The starting design is an antibody Fv modelled against the gamma-butyrobetaine hydroxylase-like N-terminal domain-containing protein from Acidithiobacillales. All structures and outcomes here are computational predictions, and binding has not been measured.

Target sequence: MSDPRTQPLEIRPLMISRVMEVDWADGHTSRLTFEHLRVECPCAECKGHTPDQAQIVTGKEHVSVVEVVPVGHYAVQLHFSDGHNTGIFTWEYLRRLDAE

Starting design: VH: QVQLVQSGAEVKKPGSSVKVSCKASGGDLLDYAVSWVRQAPGQGLEYLGWIDFYSGKTKYNEKFKGRVTITADKSTSTAYMELSSLRSEDTAVYYCARAAIIISGSLSIDYWGQGTMVTVSS VL: DVVMTQSPLSLPVTLGQPASISCRSSQSLLHSFGLNLLYWFQQRPGQSPRRLIYKASNRDSGVPDRFSGSGSGTDFTLKISRVEAEDVGVYYCMQDLQEPYTFGQGTKLEIK

The two are predicted to dock like this:
Amino acid sequence: MSDPRTQPLEIRPLMISRVMEVDWADGHTSRLTFEHLRVECPCAECKGHTPDQAQIVTGKEHVSVVEVVPVGHYAVQLHFSDGHNTGIFTWEYLRRLDAE
Amino acid sequence: QVQLVQSGAEVKKPGSSVKVSCKASGGDLLDYAVSWVRQAPGQGLEYLGWIDFYSGKTKYNEKFKGRVTITADKSTSTAYMELSSLRSEDTAVYYCARAAIIISGSLSIDYWGQGTMVTVSS
Amino acid sequence: DVVMTQSPLSLPVTLGQPASISCRSSQSLLHSFGLNLLYWFQQRPGQSPRRLIYKASNRDSGVPDRFSGSGSGTDFTLKISRVEAEDVGVYYCMQDLQEPYTFGQGTKLEIK
């Protein structure tokens, strides 16, 4: 946890705009839509147990992030309004999603 | 730039109520919480409570619980603070401030309104 | 309630000289992720407060780099490396770790 590019200072789920904002210690702010987070959920159900089992998730343009649960000091578990809650989003993964 | 615009100054008698409004200019408050803070003349800052626009969830400083009511109107993007049973020691400038609710309920206050002077006088 | 104690309460400073304001909390403000939930606000005469520093050491957008925050746990410091005339006002620390959120008493910075 020493790279300022992946050290979160604030995580703000914005329910009306349907984005999750992350302020990083390097001064950058990521804005990740709830849809993007849901479509790119890294859990085994969405990505499979190996990279070649990854699934394309679609039809989630109306999904919200309804809860953000810290996992250790390295990630959050996101709970989505469609009942999906198995994805663990590391800080590195969240920062990478911002680049996509 | 987002600015918070509050309703005008009020003069009230002891025992009455006051309701102060807070609305964003150049943006909106719908994604955010609004916190209320007051400052008696020549004194420091005192937190009253907050409301989240999306959920309608509120929190109140226990010192004021029972006298303060904080509400929000999503259709007008306006937050309100009502303080009842006014006393002379309630004379203060009342500020609204925008805040984000972040993980574990921490409230990151950033932008403040211009303040509303409430004077409680016989 | 978490008590926030500032010192000094009055701080006369010569233009161009450094200033240092202390804030002490009655409980540790260290939270998950290793962040201290401590904030500094500036209130210029006749104006509303403006956030300067969040999470103990992070300057807000548009805040000059002569302002810096430091500290951890219960002891925090706001420093101004070279005081300018526009820095006159009252500075407040605040915690948002525990309800009710509380402010320090304020430190009035004045130019000698």

Binder residues are marked HC (heavy chain) or LC (light chain), and unmarked residues belong to the target. Numbering is sequential along each chain and follows no antibody scheme.

The Fv sits along the target strand from L9 to M15 and the loop that follows. At the loop end, HC D31 hydrogen bonds to I16 and S17, while HC L30, HC Y32 and HC Y54 together cover L14, M15 and I16. CDR-H3 takes the middle, meeting E10, R12 and the nearby V68. The light chain gathers around L9, reaches P70 through LC F33, and forms a salt bridge from LC K55 to E10. This design is the first running best.

## Mutant 1: HC L30I and LC L35I

Two leucines become isoleucine: HC L30, which rests against I16, and LC L35, which rests against L9. The modelled interface deteriorates sharply, and the starting design stays. The mutant cannot be placed on the target with confidence. Branching closer to the backbone may fit poorly at either site, but the two effects cannot be separated.

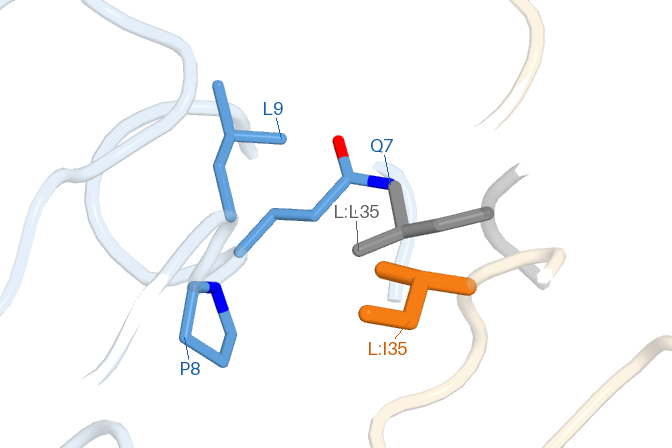
LC L35I beside target Q7, P8 and L9, with the old side chain in gray, the new one in orange and the target's residues in blue. These views use one predicted model apiece and draw its polar contacts as dashes; the description keeps to bonds found in a majority of the models.

## Mutant 2: HC D31S

HC D31 in CDR-H1 lies against L14, I16 and S17, hydrogen bonding to the backbone of the last two and to the S17 side chain. Serine here is expected to reduce affinity greatly, so aspartate stays. No reliable binding pose emerges. A carboxylate can accept several hydrogen bonds at once, which a shorter, neutral side chain probably cannot match.

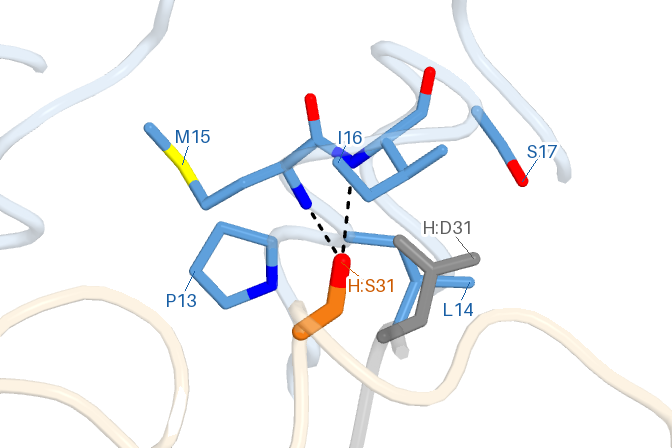
HC D31S with the target stretch from P13 to S17.

## Mutant 3: HC I101Y and HC I102H

In CDR-H3, HC I101 only grazes I11, R12 and P13, while HC I102 leans on E10. With both changes the modelled interface deteriorates, and neither is kept. HC Y101 just brushes I11 and R12, and HC H102 still meets E10. The rings find no new partners, though the contacts do not explain the decline.

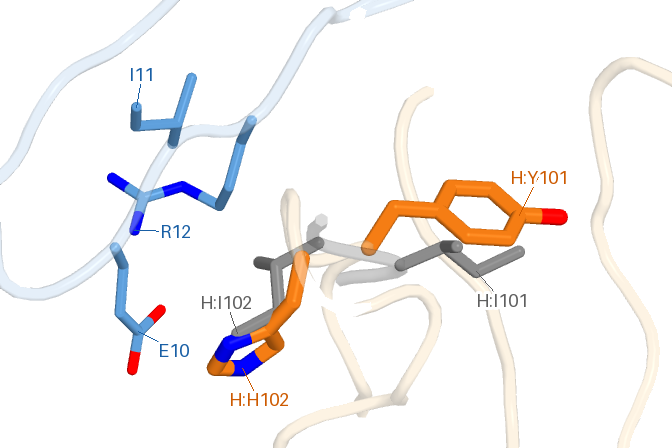
HC I101Y and HC I102H near target E10, I11 and R12.

## Mutant 4: HC D31I and HC A100W

Isoleucine replaces the aspartate that bonds to I16 and S17, and tryptophan replaces HC A100, which sits against R12. The pair is expected to reduce affinity and is dropped. Its position on the target is uncertain. Isoleucine cannot make side-chain hydrogen bonds and tryptophan may crowd R12, so either could be responsible.

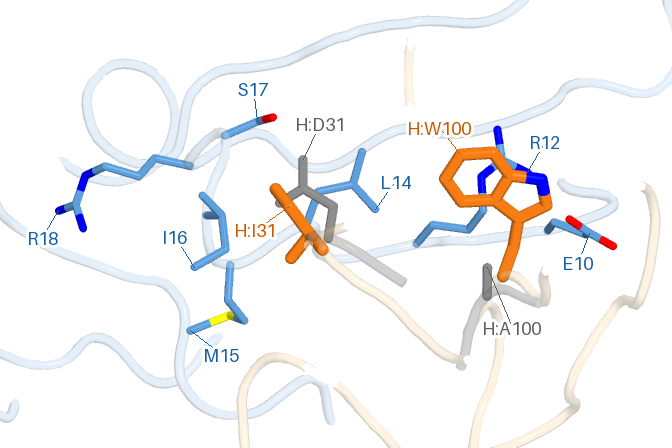
HC D31I and HC A100W laid onto the earlier design's pose, with target E10, R12 and L14 to R18.

## Mutant 5: HC I102L

HC I102, in contact with E10, becomes its isomer leucine. The modelled interface improves, making this mutant the running best. HC L102 touches R12 as well as E10, and its neighbour HC I103 gains a backbone-to-backbone hydrogen bond with I11. Leucine's shape probably lets CDR-H3 settle more closely along the target strand.

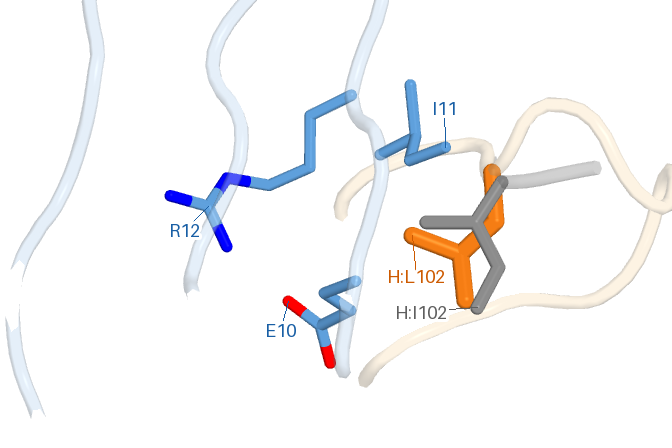
HC I102L alongside target E10, I11 and R12.

## Mutant 6: HC D31F and LC G34N

HC D31 still bonds to I16 and S17 in the running best, and LC G34 in CDR-L1 lies at the fringe of H73. A large reduction in affinity is expected from changing the two, and both are left as they were. The prediction settles on no dependable pose. Losing the carboxylate is again a likely cause, although replacing a flexible glycine may also cost something.

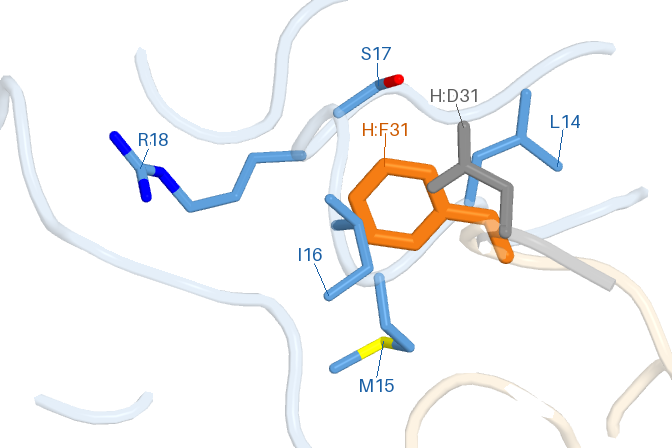
HC D31F laid onto the earlier design's pose, with target L14 to R18.

## Mutant 7: HC I103R and LC Y54P

HC I103 nestles among I11, P13 and V68, its backbone bonded to I11, while the framework residue LC Y54 covers L9 and E10. The modelled interface deteriorates severely, and the mutant is set aside. Its placement is too uncertain to give contacts. Arginine would bring charge into a nonpolar patch, and proline removes an aromatic ring and may distort the backbone; either could be damaging.

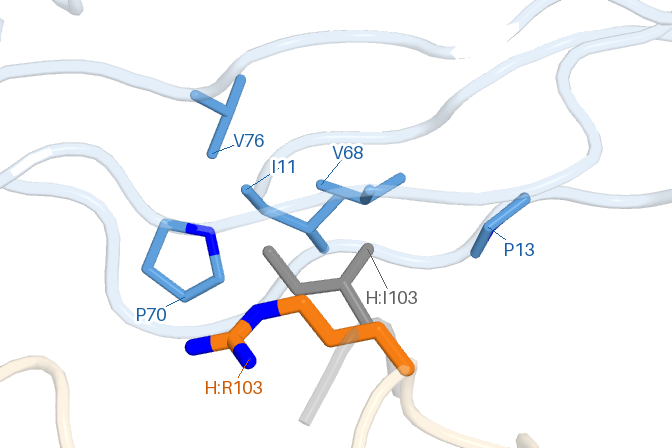
HC I103R with target I11, P13, V68, P70 and V76.

## Mutant 8: HC S55N and HC A100G

HC S55 in CDR-H2 has no consistent partner on the target, whereas HC A100 touches R12. These changes are expected to reduce affinity and are not carried forward. HC N55 is likewise unengaged, and HC G100 hardly reaches R12. HC D31 gains a hydrogen bond to the M15 backbone, but HC Y32 loses L14. Glycine may be the cause, since it removes a packing methyl group and can loosen the loop, though it is not tested alone.

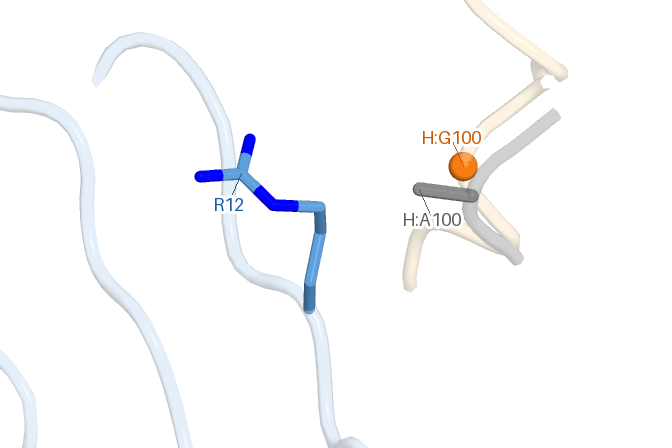
HC A100G next to target R12.

## Mutant 9: HC Y54F and LC G34E

HC Y54 in CDR-H2 lies over M15 and I16, and LC G34 skims H73. Predicted affinity is essentially unchanged, so the running best stands. HC F54 keeps both contacts, LC E34 remains marginal to H73, and LC Y54 picks up a hydrogen bond to D23. This suggests that the ring at HC position 54 matters more than its hydroxyl, and that LC position 34 need not be glycine.

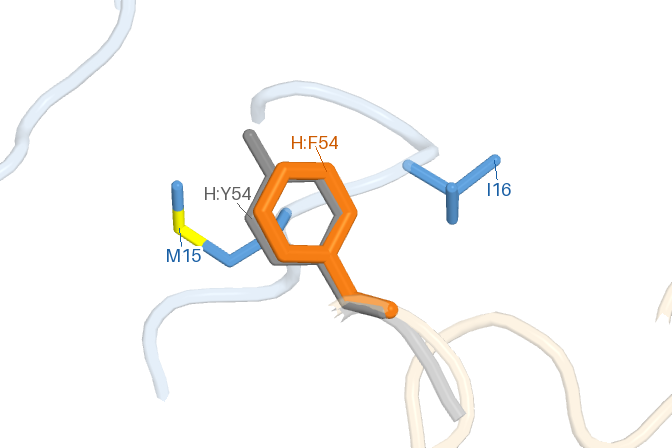
HC Y54F beside target M15 and I16.

## Mutant 10: LC S32L and LC K55N

The backbone of LC S32 in CDR-L1 hydrogen bonds to H73, and LC K55 in CDR-L2 makes the salt bridge with E10. Together the changes are expected to enhance affinity, and both join HC I102L in the running best. LC L32 now lies against P70, LC N55 bonds to the L9 backbone, and LC Y54 bonds to D23. The new nonpolar contact and hydrogen bonds apparently outweigh the salt bridge, which can be worth little when water competes for the charges. Neither change can be credited alone.

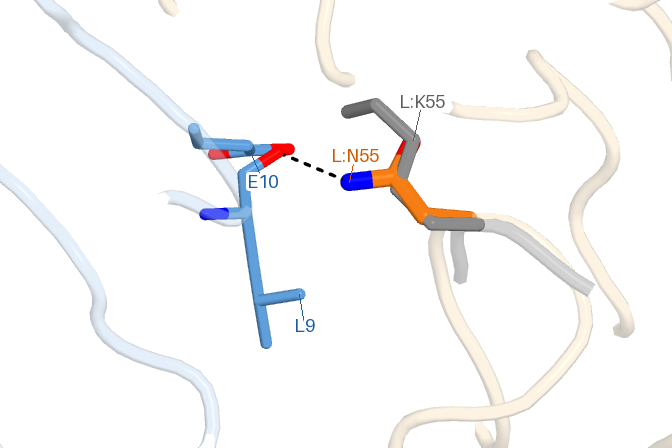
LC K55N with target L9 and E10.

## Mutant 11: HC I101V

HC I101, which makes only glancing contact with R12 and P13, is shortened by one carbon. The modelled interface holds about steady, and isoleucine is retained. Valine brushes the same two residues, so the missing carbon probably contributes little.

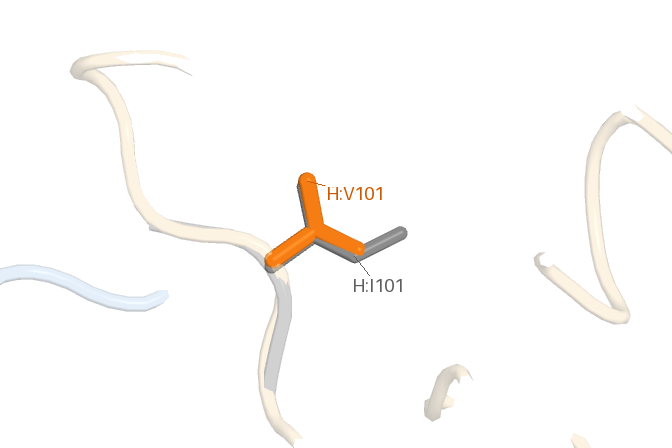
HC I101V, with no target residue close enough to be drawn.

## Mutant 12: HC L30Y

Tyrosine takes the place of the CDR-H1 leucine that rests on I16. Reduced affinity is expected, and leucine stays. HC Y30 still touches I16, so the contacts offer no explanation. The larger, more polar ring may simply fit this spot less well.

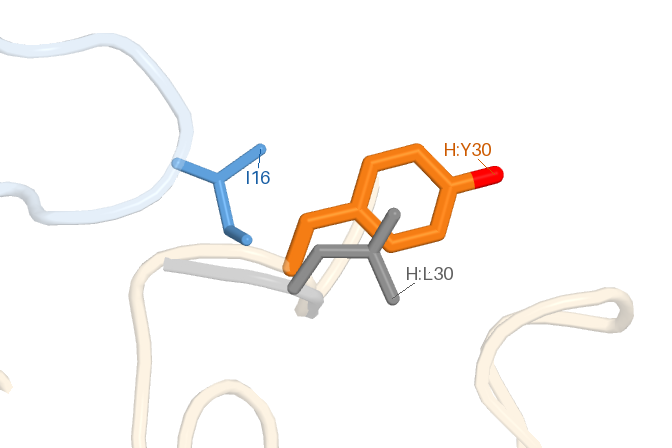
HC L30Y next to target I16.

## Mutant 13: LC Y54D

LC Y54 covers L9 and E10 and hydrogen bonds to D23. With aspartate in its place the modelled interface deteriorates, and the change is discarded. Those contacts disappear, leaving a negative charge close to E10 and D23. Repulsion probably adds to the cost of losing the ring.

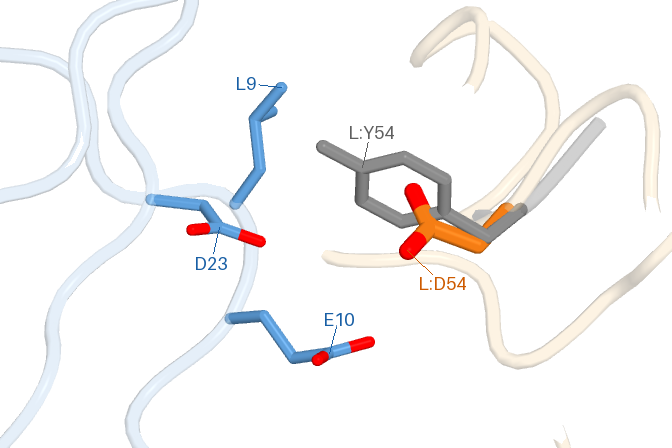
LC Y54D among target L9, E10 and D23.

## Mutant 14: HC A100G and LC N55K

HC A100, against R12, becomes glycine, and LC N55, bonded to the L9 backbone, returns to lysine. The combination is expected to reduce affinity and is not kept. LC K55 retains the L9 bond and restores the E10 salt bridge, and LC F33 gains contact with I11. However, HC G100 scarcely meets R12, HC L30 loses I16, and LC Y54 loses its bond to D23. Both mutants carrying HC G100 fare poorly, which points to the glycine without proving it responsible.

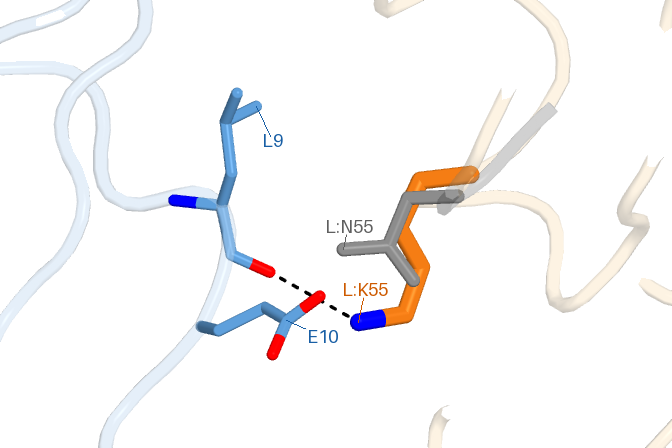
LC N55K with target L9 and E10.

## Mutant 15: HC I103W and LC L32Y

Aromatic rings replace HC I103, which touches I11, P13 and V68, and LC L32, which touches P70. The modelled interface improves, and both changes enter the running best. HC W103 keeps those contacts and the backbone bond to I11 while extending to P70, and LC Y32 stays on P70. HC L102 loses R12, and LC Y54 loses its bond to D23. Fuller coverage of the nonpolar patch likely outweighs these losses, though each ring's share is unknown.

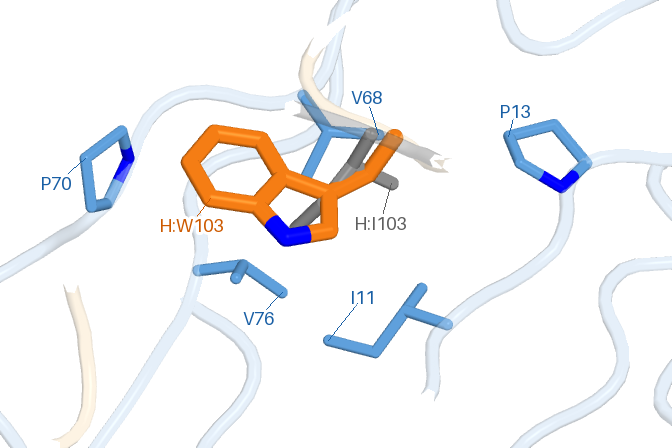
HC I103W with target I11, P13, V68, P70 and V76.

## Mutant 16: HC W103I and LC N55K

Two positions revert: HC W103, which spans I11, P13, V68 and P70, and LC N55, which bonds to the L9 backbone. This is expected to reduce affinity greatly, so the running best stands. HC I103 keeps the backbone bond to I11 but falls short of P70, LC K55 trades the L9 bond for the E10 salt bridge, and HC L30 loses I16. The tryptophan, the asparagine or both appear to matter, since LC Y32 does not sustain the gain without them.

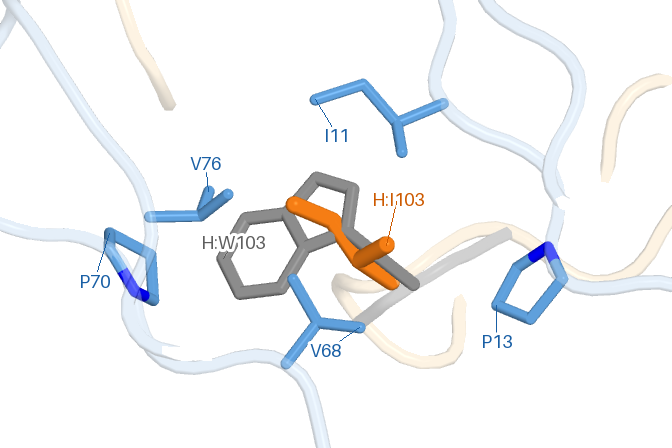
HC W103I with target I11, P13, V68, P70 and V76.

## The final design and what the target favors

The overall best is mutant 15, which carries HC I102L, HC I103W, LC S32Y and LC K55N relative to the start. Its interface is predicted with confidence, and the changes together are expected to enhance affinity greatly.

Final design: VH: QVQLVQSGAEVKKPGSSVKVSCKASGGDLLDYAVSWVRQAPGQGLEYLGWIDFYSGKTKYNEKFKGRVTITADKSTSTAYMELSSLRSEDTAVYYCARAAILWSGSLSIDYWGQGTMVTVSS VL: DVVMTQSPLSLPVTLGQPASISCRSSQSLLHYFGLNLLYWFQQRPGQSPRRLIYNASNRDSGVPDRFSGSGSGTDFTLKISRVEAEDVGVYYCMQDLQEPYTFGQGTKLEIK

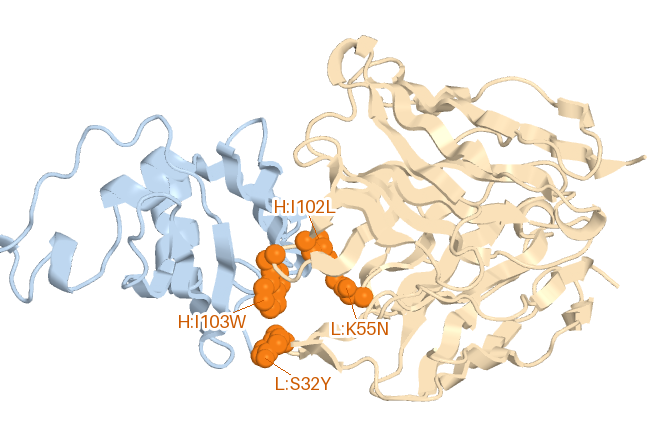
The whole final complex, with the target in pale blue, the binder in pale orange and the side chains that differ from the start as orange spheres.

The predictions favor a binder that follows the L9 to M15 strand and holds both ends. At the loop end they favor aspartate at HC 31, bonded to I16 and S17, flanked by leucine at HC 30 and an aromatic ring at HC 54. In the middle they favor alanine at HC 100 against R12 and leucine at HC 102 against E10, with HC S108 bonded to E10 and the backbone of HC 103 paired with I11.

The nonpolar patch around P70 appears to suit large aromatic side chains: HC W103, LC Y32 and LC F33, the last also reaching I11, H73, V76 and W91. Around L9, the favored arrangement has LC L35, LC Y54 and LC N58 in contact and LC N55 bonded to the target backbone, with no need for a salt bridge to E10.

Valine at HC 101 and glutamate at LC 34 seem tolerated but bring no predicted gain. The clearest things to avoid are losing the HC D31 carboxylate, putting tyrosine at HC 30, and placing negative charge at LC 54 beside E10 and D23. Glycine at HC 100, arginine at HC 103 and proline at LC 54 also look unfavorable, though that evidence comes only from paired changes.